Client: The target is a rhodanese domain protein from Prosthecochloris, with this sequence: MLENFFKPPDPLAFTERMVEHSFSVPNISTAELETLIAQKAPIVLFDVRQQEEYDTSHIQGAIHLDPRISKDDFIAAHKKKCQEKHLVFYCSVGHRSSEMIAKLDECRKQTEASACSNLKGGIFRWYNEGRPVVTGNGVTDAIHEYNALWAMMIKKRKP

The starting minibinder is: QSKSLKKKILAALLFNIFFTIYKLLEGIINAIEDDDDDDDDDDDDDDDDDARKELRQIIKRLLRLMFRIMDSLP

Predicted complex (target, then binder):
Amino acid sequence: MLENFFKPPDPLAFTERMVEHSFSVPNISTAELETLIAQKAPIVLFDVRQQEEYDTSHIQGAIHLDPRISKDDFIAAHKKKCQEKHLVFYCSVGHRSSEMIAKLDECRKQTEASACSNLKGGIFRWYNEGRPVVTGNGVTDAIHEYNALWAMMIKKRKP
Amino acid sequence: QSKSLKKKILAALLFNIFFTIYKLLEGIINAIEDDDDDDDDDDDDDDDDDARKELRQIIKRLLRLMFRIMDSLP
């Protein structure tokens, strides 16, 4: 009873709506990303979190991207790999990655990427749906919670 | 420890405050969208359209501020 008063029924869904009202960027769902990965579609997956968050766990194949990367540094590091690819950006819940897409919109055209999408709900939704996350040591159940507020959005896998 | 428990309680209280604020802002956003009909009356650039656009930008800035506060918690 008391926990219901302090915690909305779906805090991640609420946060996703906040992100969508904050930015006008394309989104794809976790199911769509799973399908693209399974089909070996031409995507590039970017993890737009801090290094420590990435090192705790990330989606298989994701390239770490510092949220503060300049447009010029992004082009220098990634232009060739982005050409004719669907660029998918994620962070914890979609906020930092939506900011990145907004910042790099012209960069997408310069890299000739086919599309640029935010992962709706980020790695938290991916994780909450039971989808795999990895480290260099393979699949893990670990996920970086950042702080107590963001941790409310995560469904723990082991009590 | 009790410090960790206090952080969890504060986080829950702050999240409920943000939830309440967002529900109010969502109501405002919906009211703005209800007044945005798709008729061919865009020729009438009155002050109400400018006020609605500015309100939408203010709401976007408030939502982004809420994210910064959420990120800054220990």
């Amino acid at each position: 009873m008391l926990e219901n008063f302090f915690k909305p029924p779906d805090p991640l869904a609420f946060t996703e709506r906040m992100v969508e009202h904050s930015f006008s960027v394309p989104n794809i769902s976790t199911a769509e990303l799973e399908t693209l990965i399974a089909q070996k579609a031409p995507i590039v997956l970017f993890d737009v979190r801090q290094q420590e968050e990435y090192d705790t766990s990330h989606i298989q194949g994701a390239i770490h991207l510092d949220p503060r990367i300049s447009k010029d540094d992004f082009i220098a590091a990634h232009k060739k790999k982005c050409q004719e690819k669907h660029l998918v950006f994620y962070c914890s819940v979609g906020h930092r990655s939506s900011e990145m897409i907004a910042k790099l919109d012209e960069c997408r055209k310069q890299t000739e990427a086919s599309a640029c999408s935010n992962l709706k709900g980020g790695i938290f939704r991916w994780y909450n749906e039971g989808r795999p996350v990895v480290t260099g040591n393979g699949v893990t159940d670990a996920i970086h919670e950042y702080n107590a507020l963001w941790a409310m959005m995560i469904k723990k896998r082991k009590p | 420890q009790s410090k960790s428990l206090k952080k969890k309680i504060l986080a829950a209280l702050l999240f409920n405050i943000f939830f309440t604020i967002y529900k109010l802002l969502e109501g405002i956003i919906n009211a703005i969208e209800d007044d945005d009909d798709d008729d061919d009356d865009d020729d009438d650039d009155d002050d109400d359209d400018d006020a609605r656009k500015e309100l939408r930008q203010i709401i976007k800035r408030l939502l982004r501020l809420m994210f910064r506060i959420m990120d800054s918690l220990p």

Consultant: Every structure and binding outcome here is a computed prediction, not a measurement.

Client: Is a variant with N16->V in the binder's first helix and F67->I in its second expected to keep, gain or lose binding?

Consultant: Likely to keep it. V16 lacks the amide that lets N16 hydrogen-bond to the backbone of target F6. I67 still touches target M18, V19 and H95, but no longer reaches T15 or W150. The contacts don't explain why these losses are tolerated, and neither edit is carried forward.

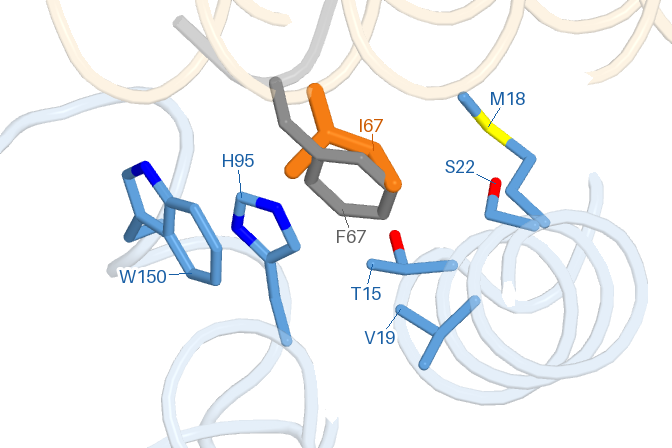
F67->I near target M18, V19, H95 and W150, with the old side chain gray, the new one orange and target residues blue. Here and below, any dashes link polar atoms that lie close in one sampled model; only those that persist from model to model count as bonds in the text.

Client: Does F15->L, in the first helix, weaken or strengthen the grip?

Consultant: It strengthens the predicted grip. Leucine keeps the ring's contacts with target P8, L149, M152 and M153 while giving up P11 and F14. Binder I9 now meets target F6, and binder A12 meets target M152. A smaller hydrophobic side chain may let the helix settle more comfortably. This variant becomes the parent.

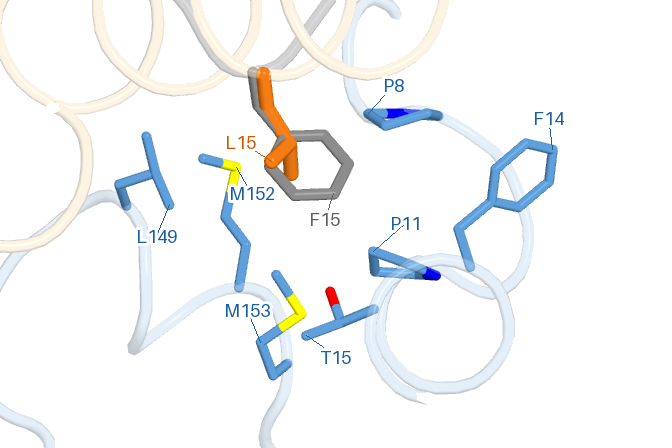
F15->L among target P8, P11, F14, L149, M152 and M153.

Client: Which direction does affinity move with A11->V in the first helix plus P74->H at the binder's C-terminus?

Consultant: Sharply downward in the prediction, with no reliable bound arrangement. In the parent, A11 rests against target A148 and L149, while P74 only grazes target N147 and A148. Valine might crowd the alanine's site, but either edit could be responsible. Both are dropped.

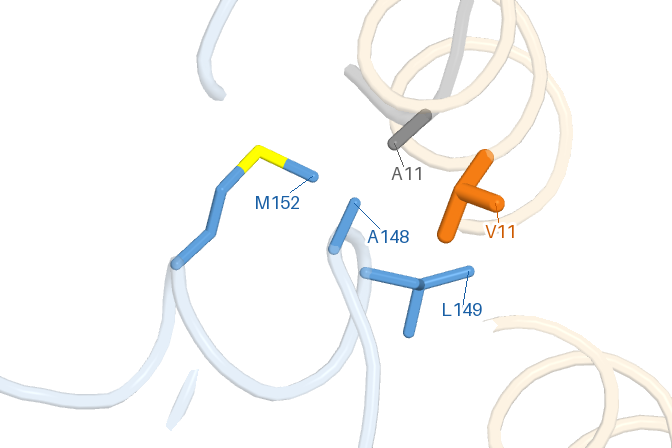
A11->V laid onto the parent's pose, beside target A148, L149 and M152.

Client: Should P74->W alone keep, gain or lose binding?

Consultant: It is likely to lose a great deal, and again the binder cannot be placed with confidence. Proline's faint touch on target N147 and A148 doesn't explain so large a drop. Perhaps the tail needs its rigidity or has trouble accommodating a bulky ring. P74 stays.

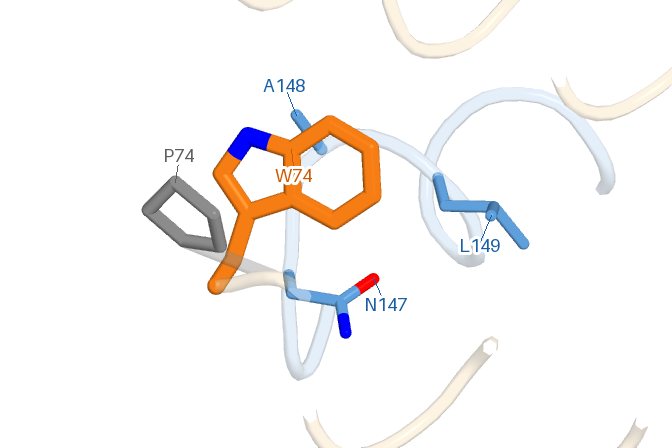
P74->W near target N147, A148 and L149.

Client: What does M70->Q, in the second helix, do to the grip?

Consultant: It weakens the modelled grip. Glutamine retains the backbone hydrogen bond to target N147, adds a hydrogen bond to W150 and touches Y146, but loses methionine's packing against L149. Contacts shift elsewhere too, with binder L63 leaving target H21. A polar amide probably substitutes poorly for methionine on this hydrophobic surface, so the edit is dropped.

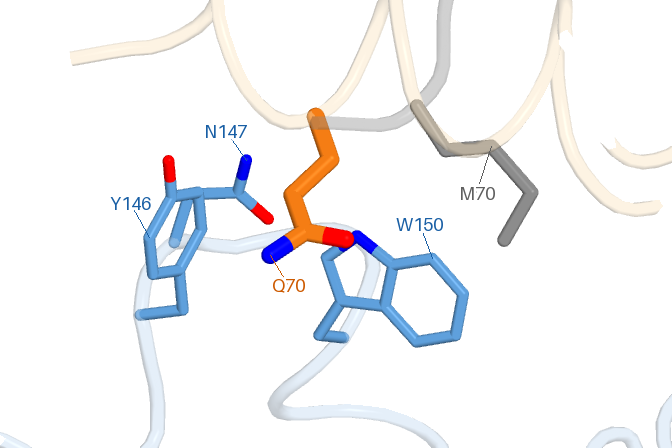
M70->Q with the parent laid onto the new pose, beside target Y146, N147 and W150.

Client: Which way does affinity go with K23->I, in the first helix?

Consultant: Nowhere much, by the prediction. Lysine and isoleucine both lie against target F14, suggesting that either set of carbons can supply the contact and the charge matters little. The parent keeps K23.

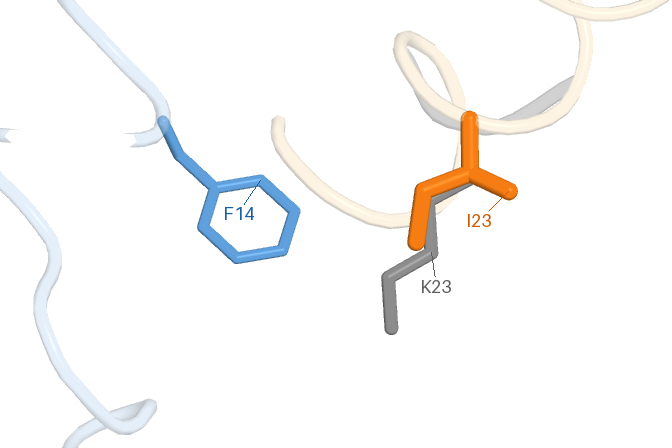
K23->I beside target F14.

Client: Is the L15->Y variant expected to keep, gain or lose binding?

Consultant: Likely to lose it. Tyrosine reaches target P11 and F14 but surrenders leucine's contacts with L149 and M153. The helix also loses contacts with target L2, E3 and, through binder F19, P8. Since leucine also outperforms phenylalanine here, the site seems to prefer a compact aliphatic group to a ring. L15 stays.

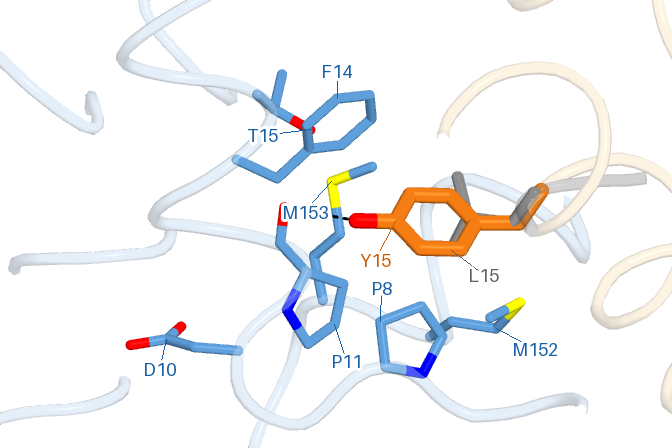
L15->Y among target P8, P11, F14, M152 and M153.

Client: Does F18->W, in the first helix, loosen or tighten the hold?

Consultant: It loosens the predicted hold. Phenylalanine touches target L149, whereas tryptophan finds no lasting contact with the target. The larger ring may not fit in an orientation that reaches that leucine. The edit is discarded.

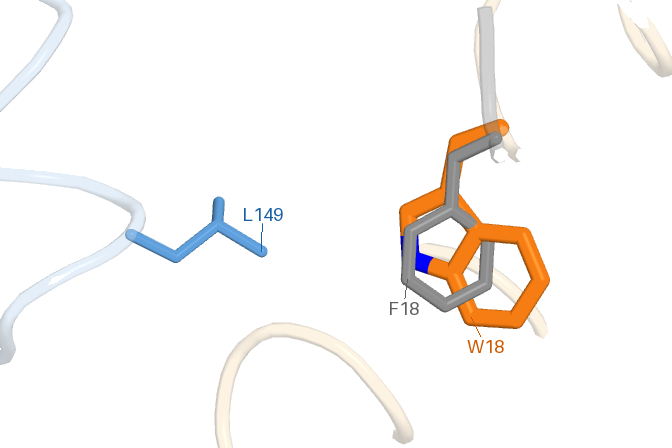
F18->W near target L149.

Client: Where does affinity move with F19->Y, next along that helix?

Consultant: Upward, as computed. Tyrosine keeps target P8 and F14, leaves P11 and M18, and picks up P9, while binder I9 and L13 come away from target F6. Aromatic rings pack well against proline, and the hydroxyl may favor a position toward the target's P8 and P9 loop. No new hydrogen bond appears, so the reason is uncertain. This is the new parent.

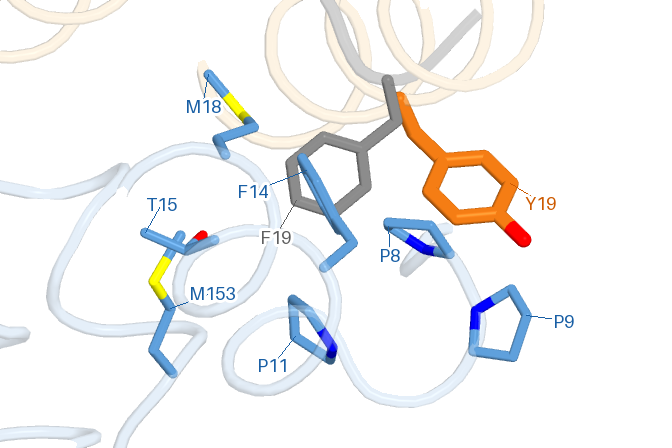
F19->Y among target P8, P9, P11, F14 and M18.

Client: Would P74->Y keep, gain or lose binding?

Consultant: It would likely lose binding. Like proline, tyrosine only brushes target N147 and A148, and binder F18 gains a contact with target L149. That doesn't account for the decline, though the tryptophan variant also suggests that the tail does better with proline than with a large ring. The parent is unchanged.

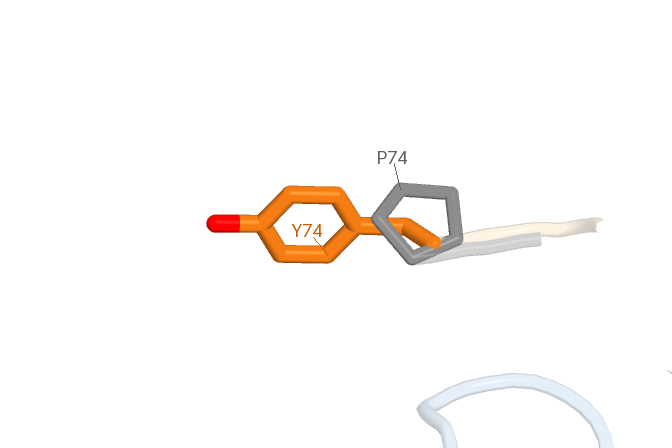
P74->Y, with no target residue close enough to be drawn.

Client: Does D71->Y, near the end of the second helix, weaken or strengthen the grip?

Consultant: It strengthens it in the prediction. Aspartate touches target Y146 and hydrogen-bonds to W150. Tyrosine gives up that bond but packs against both residues and extends to target H95 and R96. Binder M70 also gains a backbone hydrogen bond with target W150. A broad ring probably suits this largely aromatic patch better than a short carboxylate. The variant becomes the parent.

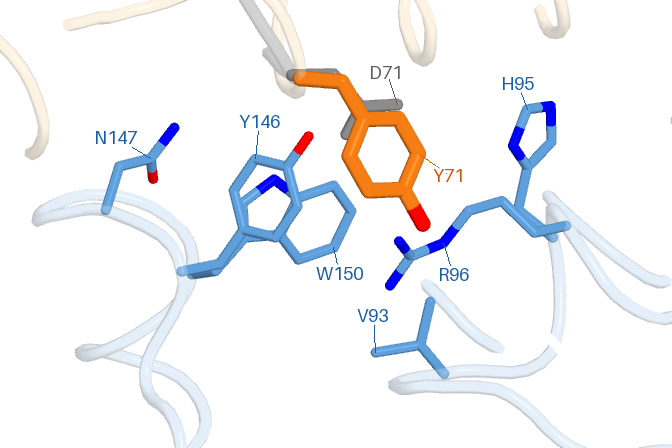
D71->Y among target H95, R96, Y146 and W150.

Client: Which direction does affinity take with A11->E?

Consultant: Steeply downward, according to the prediction. Glutamate keeps target A148 but loses L149. Binder A12 also parts from target M152, L14 from target L149, and Y71 from target R96. A long, charged side chain against this nonpolar surface plausibly pushes the helix away. A11 is retained.

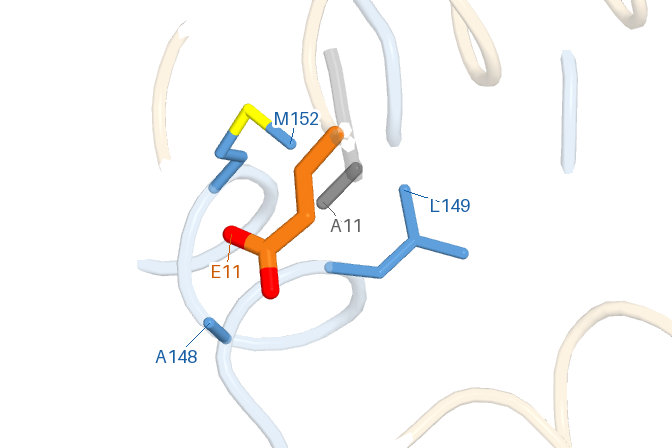
A11->E beside target A148, L149 and M152.

Client: Is L73->V, in the binder's tail, expected to keep, gain or lose binding?

Consultant: Likely to keep it. Valine preserves the backbone hydrogen bond to target N147 and the packing against L149, and adds packing against N147. Either aliphatic side chain seems adequate alongside a bond made through the backbone. The parent keeps L73.

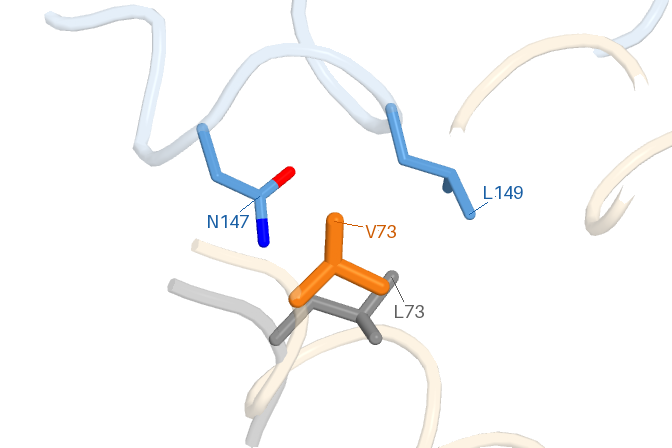
L73->V beside target N147 and L149.

Client: How do L14->V and Y22->V together, both in the first helix, affect the grip?

Consultant: They strengthen the modelled grip. V14 touches target L149 just as leucine does. V22 keeps target F14 and M18 but gives up tyrosine's contacts with R17 and H21, including the hydrogen bond to H21. Binder E26 now packs against and hydrogen-bonds to that histidine, perhaps using the vacated space. Binder A11 gains target M152, while binder R64 loses its bond to the backbone of target S22. Neither edit can be credited alone, and both enter the parent.

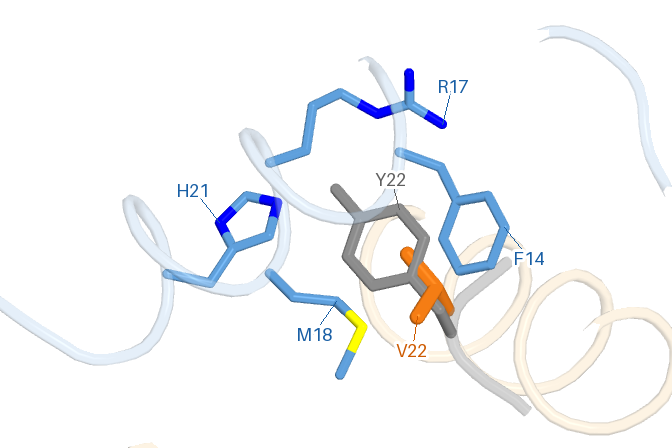
Y22->V beside target F14, R17, M18 and H21.

Client: Which way does affinity move with V14->A?

Consultant: Far downward, as predicted. Valine sits against target L149, which alanine scarcely reaches. New contacts elsewhere, including binder F18 with that same leucine, don't compensate. Position 14 appears to need the hydrophobic bulk that valine or leucine provides, so V14 stays.

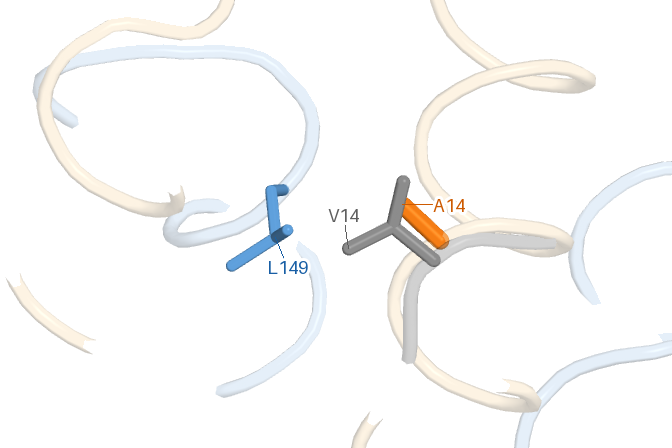
V14->A near target L149.

Client: Should E33->N, late in the first helix, keep, gain or lose binding?

Consultant: Likely to keep it. Neither side chain makes a persistent contact with the target, so removing the charge presumably matters little to the interface. The edit is not adopted.

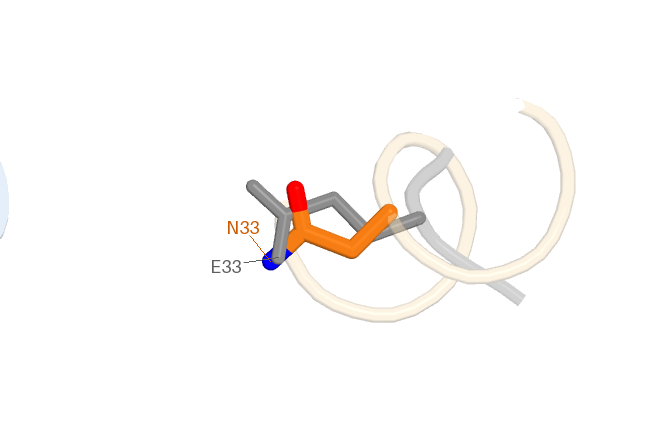
E33->N, with no target residue near enough to be shown.

Client: Do V22->F in the first helix and L62->I in the second weaken or strengthen the grip?

Consultant: Neither; the predicted grip is essentially unchanged. Phenylalanine keeps target F14 and M18 and adds R17 and H21, while position 62 stays off the interface with either residue. Binder L15 gains target P11, but binder K8, A11 and M70 lose target E3, M152 and M18, respectively. The gains and losses may cancel, and a ring at 22 appears tolerable, at least in this pairing. The parent stands.

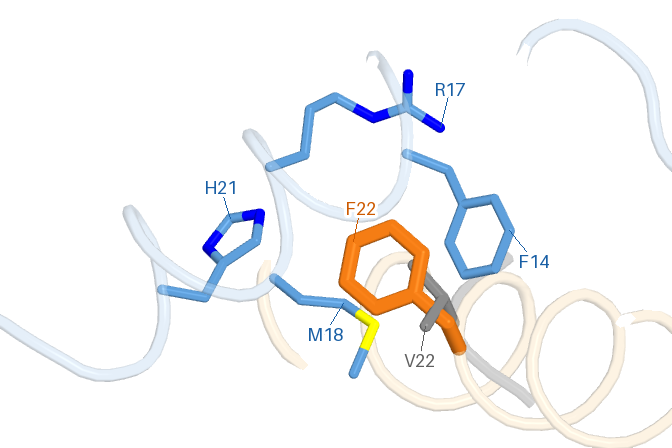
V22->F beside target F14, R17, M18 and H21.

Client: Where does affinity go with D45->G, in the second helix?

Consultant: It is predicted to stay put. Glycine generally destabilizes helices, but neither residue engages the target here, which probably explains the indifference. D45 remains.

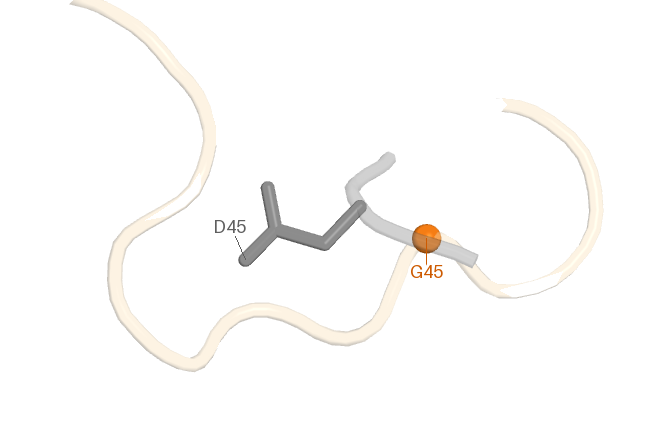
D45->G, with no target residue within drawing range.

Client: Is E26->D, in the first helix, expected to keep, gain or lose binding?

Consultant: Likely to keep it. The shorter aspartate preserves the salt bridge with target R17 and the hydrogen bond to H21. It loses the packing against H21, while binder L63 gains target S22. The carboxylate seems to matter more than the length of its stalk. The parent keeps E26.

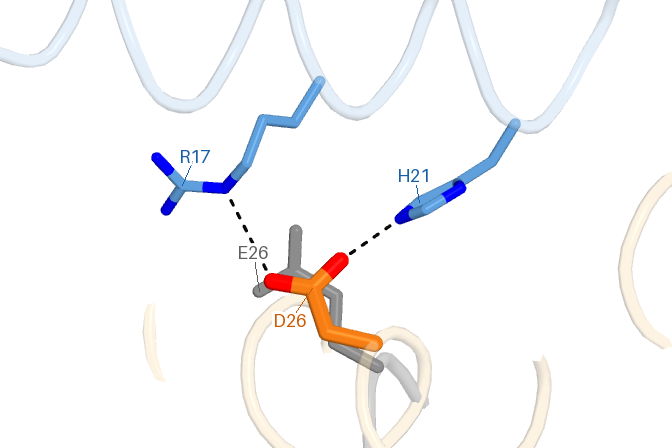
E26->D beside target R17 and H21.

Client: Which design is best overall?

Consultant: The one carrying L14->V, F15->L, F19->Y, Y22->V and D71->Y. It is predicted to bind far better than the start, with a confidently modelled interface. Its sequence is: QSKSLKKKILAALVLNIFYTIVKLLEGIINAIEDDDDDDDDDDDDDDDDDARKELRQIIKRLLRLMFRIMYSLP

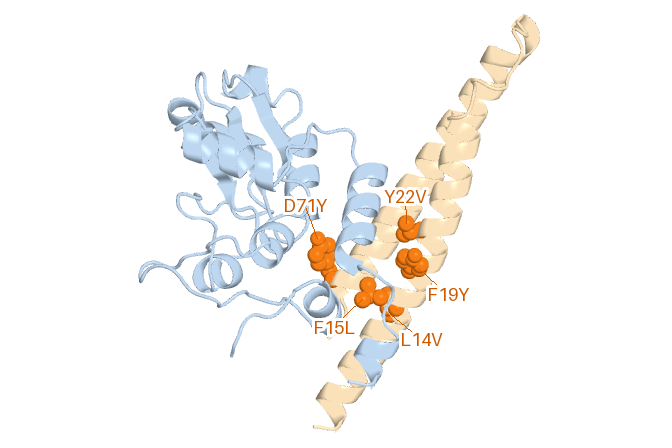
The whole final complex, with the target pale blue, the binder pale orange and side chains that differ from the start as orange spheres.

Client: What does this target want from a binder?

Consultant: The predictions favor closely fitted hydrophobic side chains around target L149 and M152. That means a small alanine at binder position 11, valine or leucine at 14, and leucine in preference to a ring at 15. They favor tyrosine at 19, against target P8, P9 and F14. At 22, valine or phenylalanine can cover target F14 and M18, while an acid of either length at 26 pairs with target R17 and H21.

On the second helix, they favor methionine at 70, against target M18, L149 and W150, and tyrosine at 71, against target H95, Y146 and W150. Binder L63, M66 and F67 also cover target M18, although isoleucine is tolerated at 67 alongside N16->V. Binder positions 70 and 73 make backbone hydrogen bonds to target N147, with leucine or valine acceptable at 73.

The predictions disfavor glutamate at 11, alanine at 14, tryptophan at 18, glutamine at 70 and large rings in place of P74, while positions 23, 33 and 45 tolerate the edits tried. Fit seems to count for more than extra bulk or an extra hydrogen bond.